# Shaping a Minibinder for a YCII-Related Protein

The target is a YCII-related domain-containing protein, and the sequence shown may be one domain of it. The site is a largely helical surface with small hydrophobic patches among polar and charged residues.

Target sequence: MFVISLTYKKPLADVELHLAAHIAYLDAYYAKGVFIASGRKVPRTGGVIFAKAESRAVLEAILQQDPFYIEDVVEFDVVEFVPTKAAPGLEQLIEVL

The starting minibinder, 81 residues long: SNLELMSEEEQEELLEELLSALVTNLNTFRRRLRAAGGDGERRASLRRRINKTENHIIRVFRDFGYSEEEAKAFVRAVLAS

Predicted structure:
């Protein structure tokens, strides 16, 4: 399982030019079951994505399809972890894939 | 990796999908580099992105069990096209 930190590397106005395309990209990968949850950082310096993928290399290939990546408006930081505990009702997160 | 839990057919389909996307990005950045003119910062940034994309293609191939030599041959073929 992965936690992805997106950090804006350009002014917010430049980021907003690509926001609609970025949202469409997120929706596609939510539909495929890759993205689990995502949200805006506080303060608004970027975003965070929780994801499942077959490997780190697979995940990073998916991240490189992000319009924010293609237009060079974000930097990614990827943390891989093995989920060993989950809240009641979220046990599917503790799957070995 | 969890790739070994997939059938060989499923692995091949995933690999083809990921490589197609990465090759598309590589060619996009190559076109932008050719069009960048004398903007040194833009050219340097695009060269770094091209190199990162090439290296990522290699990592994806290796993750699917291919050798580094096979992966580099694929990248060379894309760059020659």
């Amino acid at each position: 399982m992965f936690v992805i930190s997106l950090t804006y590397k350009k002014p917010l106005a430049d980021v907003e030019l690509h926001l609609a395309a970025h949202i469409a990209y997120l929706d596609a990968y939510y539909a495929k079951g890759v993205f689990i949850a995502s949200g805006r950082k506080v303060p608004r310096t970027g975003g965070v994505i929780f994801a499942k993928a077959e490997s780190r290399a697979v995940l990073e290939a998916i991240l490189q399809q992000d319009p924010f990546y293609i237009e060079d408006v974000v930097e990614f930081d990827v943390v891989e972890f093995v989920p060993t505990k989950a809240a009641p009702g979220l046990e599917q997160l503790i799957e070995v894939l | 990796s969890n790739l070994e839990l997939m059938s060989e057919e499923e692995q091949e389909e995933l690999l083809e999908e990921l490589l197609s996307a990465l090759v598309t990005n590589l060619n996009t950045f190559r076109r932008r580099l050719r069009a960048a003119g004398g903007d040194g910062e833009r050219r340097a940034s695009l060269r770094r992105r091209i190199n990162k994309t090439e290296n990522h293609i290699i990592r994806v191939f290796r993750d699917f069990g291919y050798s580094e030599e096979e992966a580099k041959a694929f990248v060379r073929a894309v760059l020659a096209s």

The binder's first two helices and N-terminal loop lie mainly along target residues Glu54 to Asp72. Every structure and outcome here is computed, and none is measured. Each step swaps binder residues in the parent, the best design so far; the contact partners named belong to the target.

## Step 1: Met6 and Lys52

The swaps are methionine 6 to leucine and lysine 52 to glutamine. Met6, in the loop, rests on Glu54, while Lys52, in helix 2, grazes Gln64 and Tyr69. The result is a predicted gain, and this variant becomes the parent.

Leu6 still rests on Glu54, and Gln52 only brushes Tyr69. Binder Asn2 and Leu5 now reach Val96, while Arg49 trades its Ile70 contacts for a salt bridge with Asp72. A better-seated loop may help, but neither swap is tested alone.

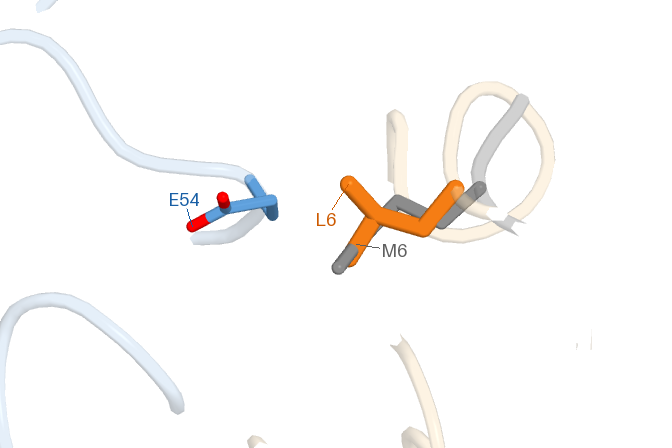
Methionine 6 to leucine beside Glu54, with the old side chain gray, the new one orange and target residues blue. Each close-up shows one of several predicted models, with close polar atoms joined by dashes; the text follows the consensus of the predictions, so the two can differ.

## Step 2: Leu14 and Glu17

Helix 1 takes leucine 14 to isoleucine and glutamate 17 to tyrosine. Leu14 covers Glu54 and Val58, and Glu17 forms a salt bridge with Lys32. Predicted binding is much weaker.

No reliable pose emerges. Neutral tyrosine cannot form the salt bridge, although either swap could be responsible.

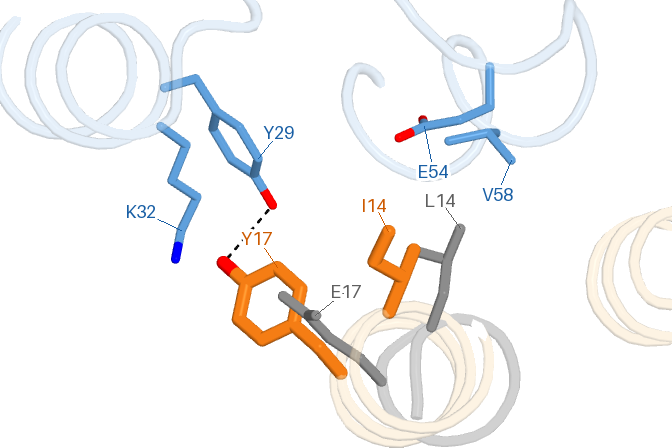
Leucine 14 to isoleucine and glutamate 17 to tyrosine near Lys32, Glu54 and Val58.

## Step 3: Phe29 and Ser45

This step changes phenylalanine 29 to isoleucine and serine 45 to proline. Phe29 lies against Tyr69 and Ile70; Ser45 hydrogen-bonds to Asp72. The variant badly underperforms in silico.

Its placement is uncertain. Isoleucine offers less surface than the ring, and proline both lacks a hydroxyl and tends to disrupt helices.

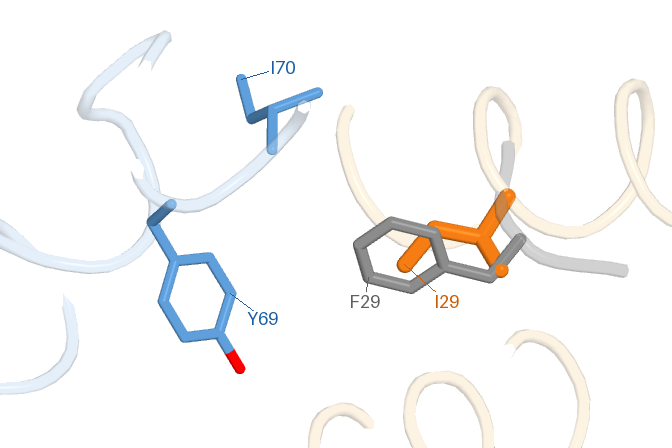
Phenylalanine 29 to isoleucine beside Tyr69 and Ile70.

## Step 4: His56 and Asp63

Helix 2 takes histidine 56 to arginine and aspartate 63 to tyrosine. His56 sits among Ala57, Glu60, Ala61 and Gln64, hydrogen-bonding to the alanines' backbone. Asp63 bonds to Ser55 and touches Ala57. A large predicted loss follows.

The complex has no dependable pose. Both replacements are bulkier and may crowd the target helix.

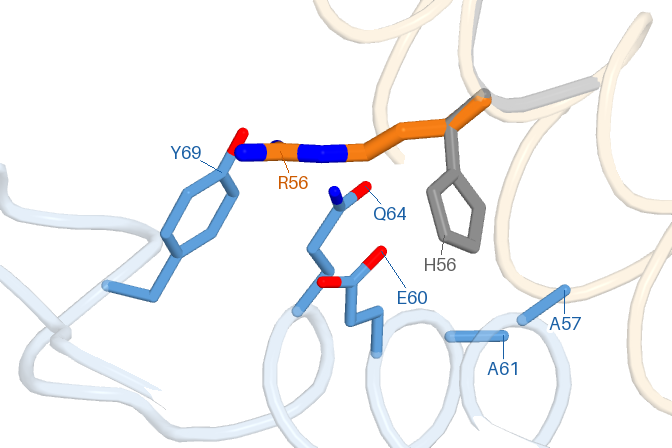
Histidine 56 to arginine, overlaid on the parent's pose near Ala57, Glu60, Ala61 and Gln64.

## Step 5: Leu3 and Leu22

The swaps are leucine 3 to glutamine and leucine 22 to isoleucine. Leu3 touches Glu54, and Leu22 meets Ala61 and Gln64. This design is predicted to bind far worse.

It cannot be placed with confidence. Polar glutamine may weaken the loop's packing, or isoleucine's branch near the backbone may fit helix 1 poorly.

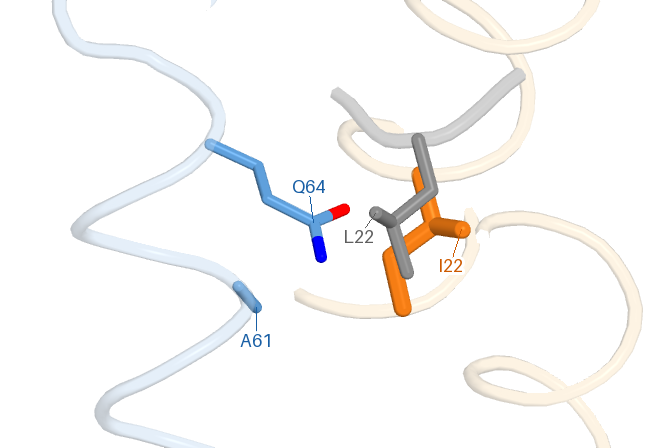
Leucine 22 to isoleucine beside Ala61 and Gln64.

## Step 6: Arg49 and Asp63

Next come arginine 49 to phenylalanine and aspartate 63 to asparagine. Arg49 lies against Tyr69, bonding to its backbone, and pairs with Asp72; Asp63 contacts Ser55 and Ala57. The variant is far inferior by the score.

The binder docks differently, with Phe49 on Leu17 and Asn63 against Ile70 and the Gln64 backbone. The ring's shape or the loss of aspartate may disfavor the original arrangement.

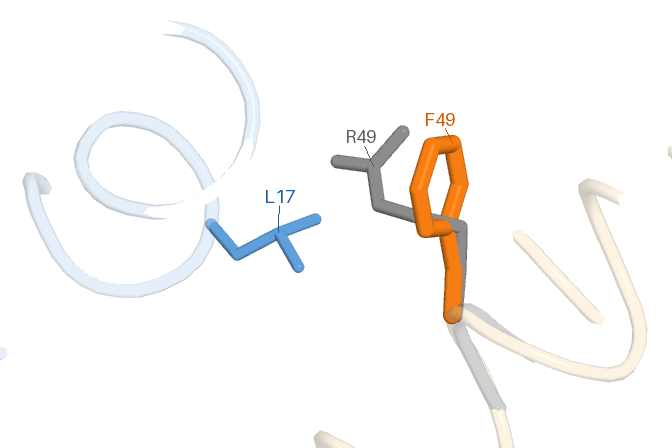
Arginine 49 to phenylalanine near Leu17, with the parent overlaid on the new pose.

## Step 7: Ser45 and Phe64

Here the swaps are serine 45 to aspartate and phenylalanine 64 to isoleucine. Ser45 bonds to Asp72, and Phe64 covers Val58. Predicted binding is far weaker.

No trustworthy pose results. Asp45 would plausibly repel Asp72, and the smaller Ile64 may leave Val58 less covered.

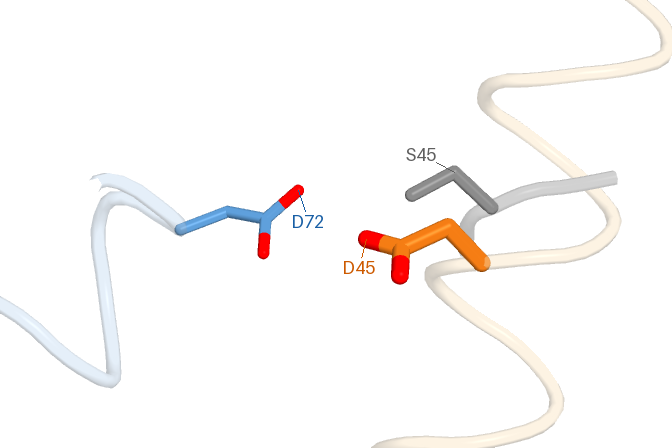
Serine 45 to aspartate beside Asp72.

## Step 8: Leu14 and Leu18

Helix 1 takes leucine 14 to tryptophan and leucine 18 to methionine. Both leucines touch Val58; Leu14 also meets Glu54, and Leu18 meets Ala61. The predicted loss is large.

The new residues keep those partners and add Ile62, but the loop leaves Val96 and binder Leu22 leaves Gln64. Extra bulk may improve local reach while unseating other parts of the interface.

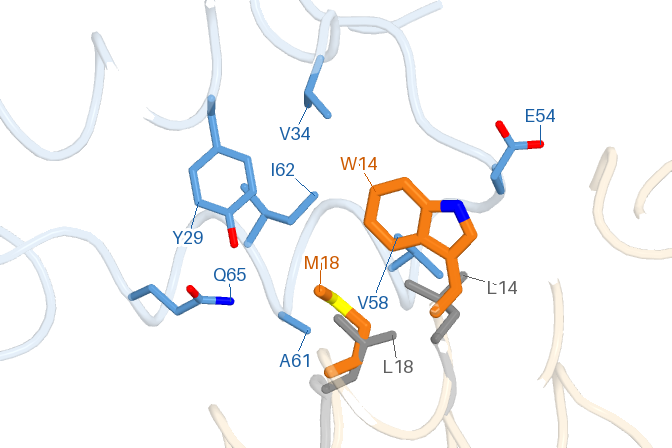
Leucine 14 to tryptophan and leucine 18 to methionine near Glu54, Val58, Ala61 and Ile62.

## Step 9: Leu3 and Val60

This step pairs leucine 3 to phenylalanine with valine 60 to serine. Leu3 rests on Glu54, while Val60 skims Ala57 and Ala61. In silico, the variant underperforms by a wide margin.

Its pose is unresolved. The ring may be too large for the loop, or serine too polar opposite the alanines.

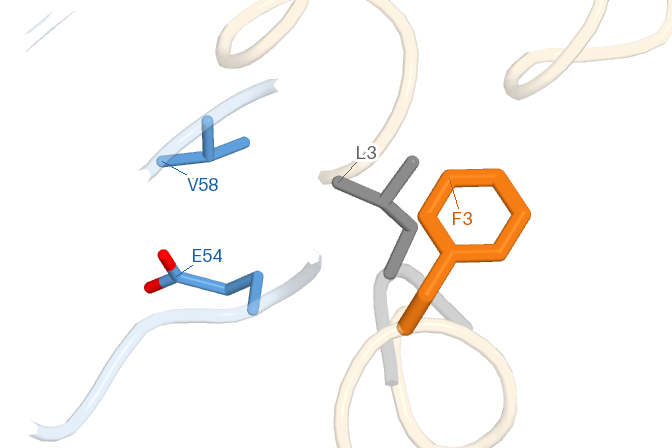
Leucine 3 to phenylalanine near Glu54 and Val58.

## Step 10: Leu14

The only swap is leucine 14 to isoleucine, at the position covering Glu54 and Val58. The design is predicted to bind worse.

Ile14 keeps Glu54 but loses Val58, and a new hydrogen bond from binder Gln52 to Tyr69 does not compensate. Leucine's shape apparently reaches Val58 better. The milder loss suggests that Tyr17 contributes in step 2.

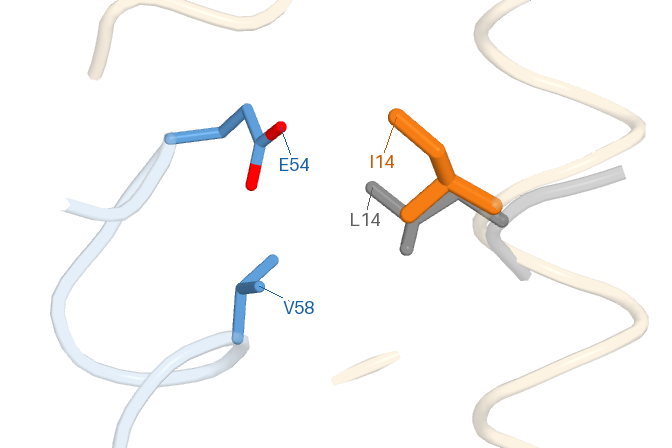
Leucine 14 to isoleucine beside Glu54 and Val58.

## Step 11: Asn25 and Phe64

The swaps are asparagine 25 to tyrosine and phenylalanine 64 to tyrosine. Asn25 hydrogen-bonds to the Gln64 backbone, and Phe64 lies on Val58. The result is far inferior by the score.

No convincing pose appears. Tyr25 may be too long to preserve the bond, while Tyr64 brings a hydroxyl to a hydrophobic contact.

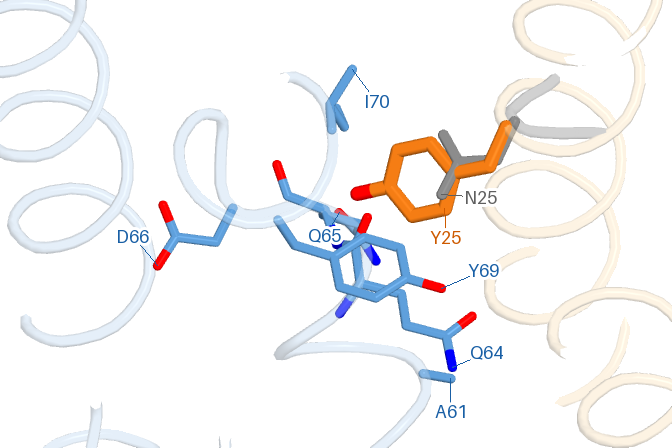
Asparagine 25 to tyrosine, overlaid on the parent's pose near Gln64, Gln65 and Tyr69.

## Step 12: Leu6 and Val60

This step combines leucine 6 to glycine with valine 60 to phenylalanine. Leu6 leans on Glu54; Val60 lightly touches Ala57 and Ala61. Predicted binding is much weaker.

The pose shifts. Phe60 meets Ala61 and binder Leu18 reaches Ile62, but Gly6 has no stable partner and binder Asn2 releases Glu54 and Val96. Glycine may loosen the loop, or the ring may displace the binder.

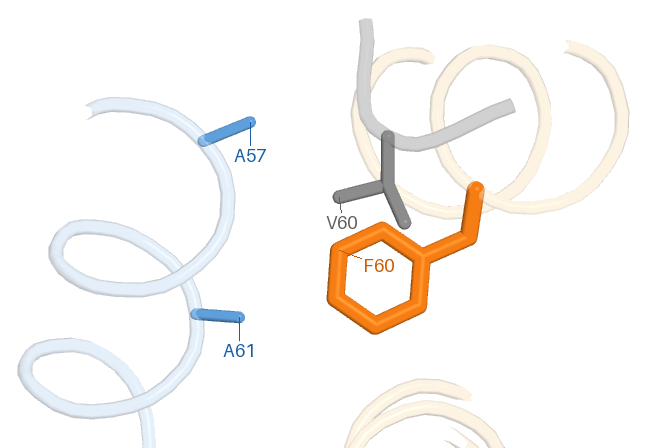
Valine 60 to phenylalanine beside Ala57 and Ala61.

## Step 13: Asn2 and Leu5

The loop takes asparagine 2 to leucine and leucine 5 to phenylalanine. Both original residues touch Val96 and Leu97, and Asn2 also lies on Glu54, bonding backbone to backbone. A large predicted loss results.

Leu2 retains only Glu54, and Phe5 makes no lasting contact. Binder Leu6, Leu14 and His56 also lose packing, so the disturbance seems to spread beyond the loop.

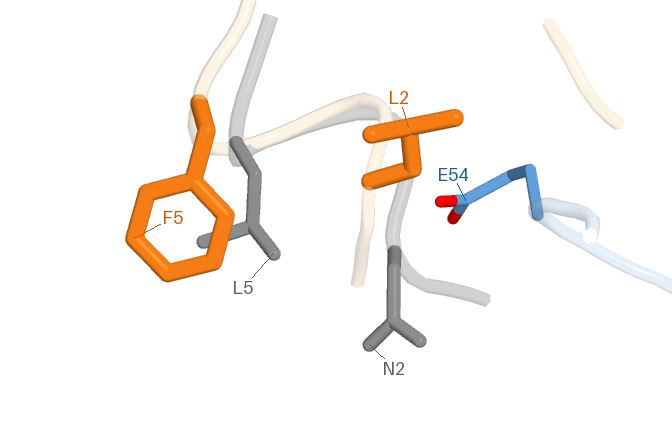
Asparagine 2 to leucine and leucine 5 to phenylalanine near Glu54, with the parent overlaid on the new pose.

## Step 14: Glu17

The single swap is glutamate 17 to alanine, at the residue paired with Lys32. This variant is predicted to bind far worse.

It has no reliable pose. Because alanine suits helices and adds no bulk, the missing salt bridge is the likeliest cause, consistent with step 2.

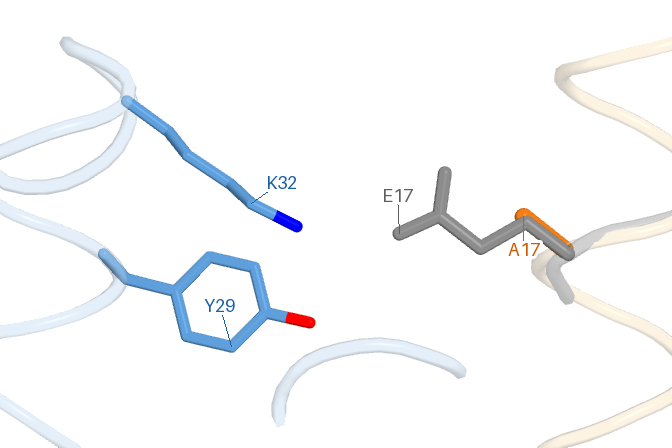
Glutamate 17 to alanine, overlaid on the parent's pose near Tyr29 and Lys32.

## Step 15: Leu3 and Arg49

The swaps are leucine 3 to isoleucine and arginine 49 to leucine. Leu3 touches Glu54; Arg49 has packing and polar contacts with Tyr69 and Asp72. The variant outperforms the parent in silico and replaces it.

Ile3 adds Val58, while Leu49 keeps the packing without the hydrogen bond or salt bridge. Binder Gln52 bonds to Tyr69, and Val60 settles on Ala57. Arginine's charge thus appears dispensable here, although credit cannot be divided between the swaps.

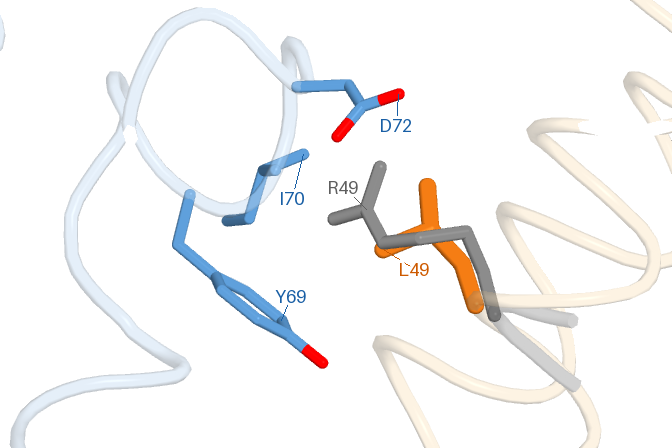
Arginine 49 to leucine near Tyr69, Ile70 and Asp72.

## Step 16: His56

The swap is histidine 56 to threonine. His56 bonds to the backbone of Ala57 and Ala61 and touches both, along with Glu60 and Gln64. The predicted gain is large, and the swap is kept.

Thr56 gives up Ala57 and the backbone bonds, retains the other packing and hydrogen-bonds to Gln64. Binder Ser1 reaches Ser55, while Ile3 leaves Val58, Leu49 leaves Asp72 and Asp63 leaves Ala57. Contacts alone hardly explain the size of the gain. A small polar residue may fit more comfortably, which would also agree with the loss involving arginine in step 4.

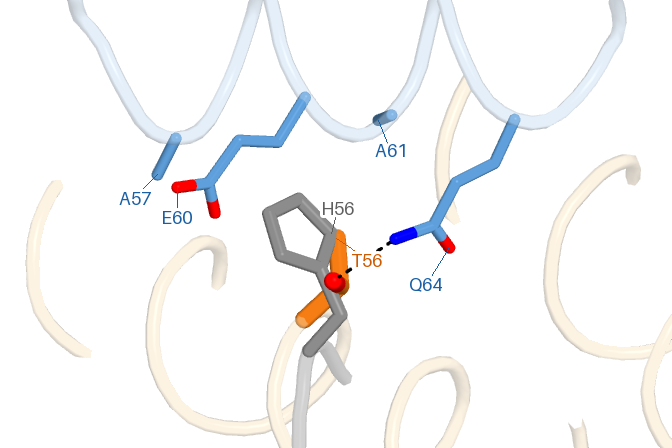
Histidine 56 to threonine among Ala57, Glu60, Ala61 and Gln64.

## What the target wants

The best design carries Ile3, Leu6, Leu49, Gln52 and Thr56. It has a confidently modelled interface and is predicted to bind far better than the start.

Final sequence: SNIELLSEEEQEELLEELLSALVTNLNTFRRRLRAAGGDGERRASLRRLINQTENTIIRVFRDFGYSEEEAKAFVRAVLAS

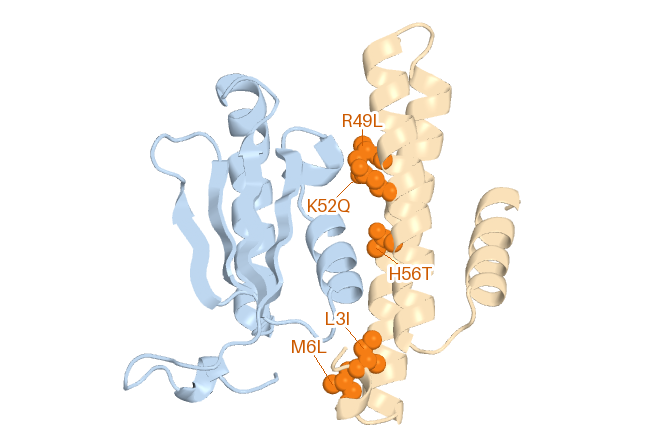
The final complex, with the target pale blue, the binder pale orange and side chains that differ from the start as orange spheres.

The predictions favor a close fit over added bulk. Single swaps give the clearest guidance on the binder: glutamate at 17 for target Lys32, leucine rather than isoleucine at 14 for Val58, and small, polar threonine at 56 for Gln64.

Evidence elsewhere comes from paired swaps and is less certain. It favors binder Asn2 and aliphatic residues at 3, 5 and 6 against target Glu54, Val96 and Leu97. Binder Leu18, Leu22, Val60 and Phe64 cover the hydrophobic strip of Ala57, Val58 and Ala61, while Phe29 and Leu49 meet Tyr69. Binder Asn25, Ser45, Gln52 and Asp63 supply hydrogen bonds around this packing. The untested Arg32 and Arg59 pair with target Glu71 and Glu60.

The predictions chiefly discourage removing the acid at 17. More tentatively, they argue against new aromatic rings at the interface, glycine at 6, and proline or a negative charge at 45, opposite target Asp72.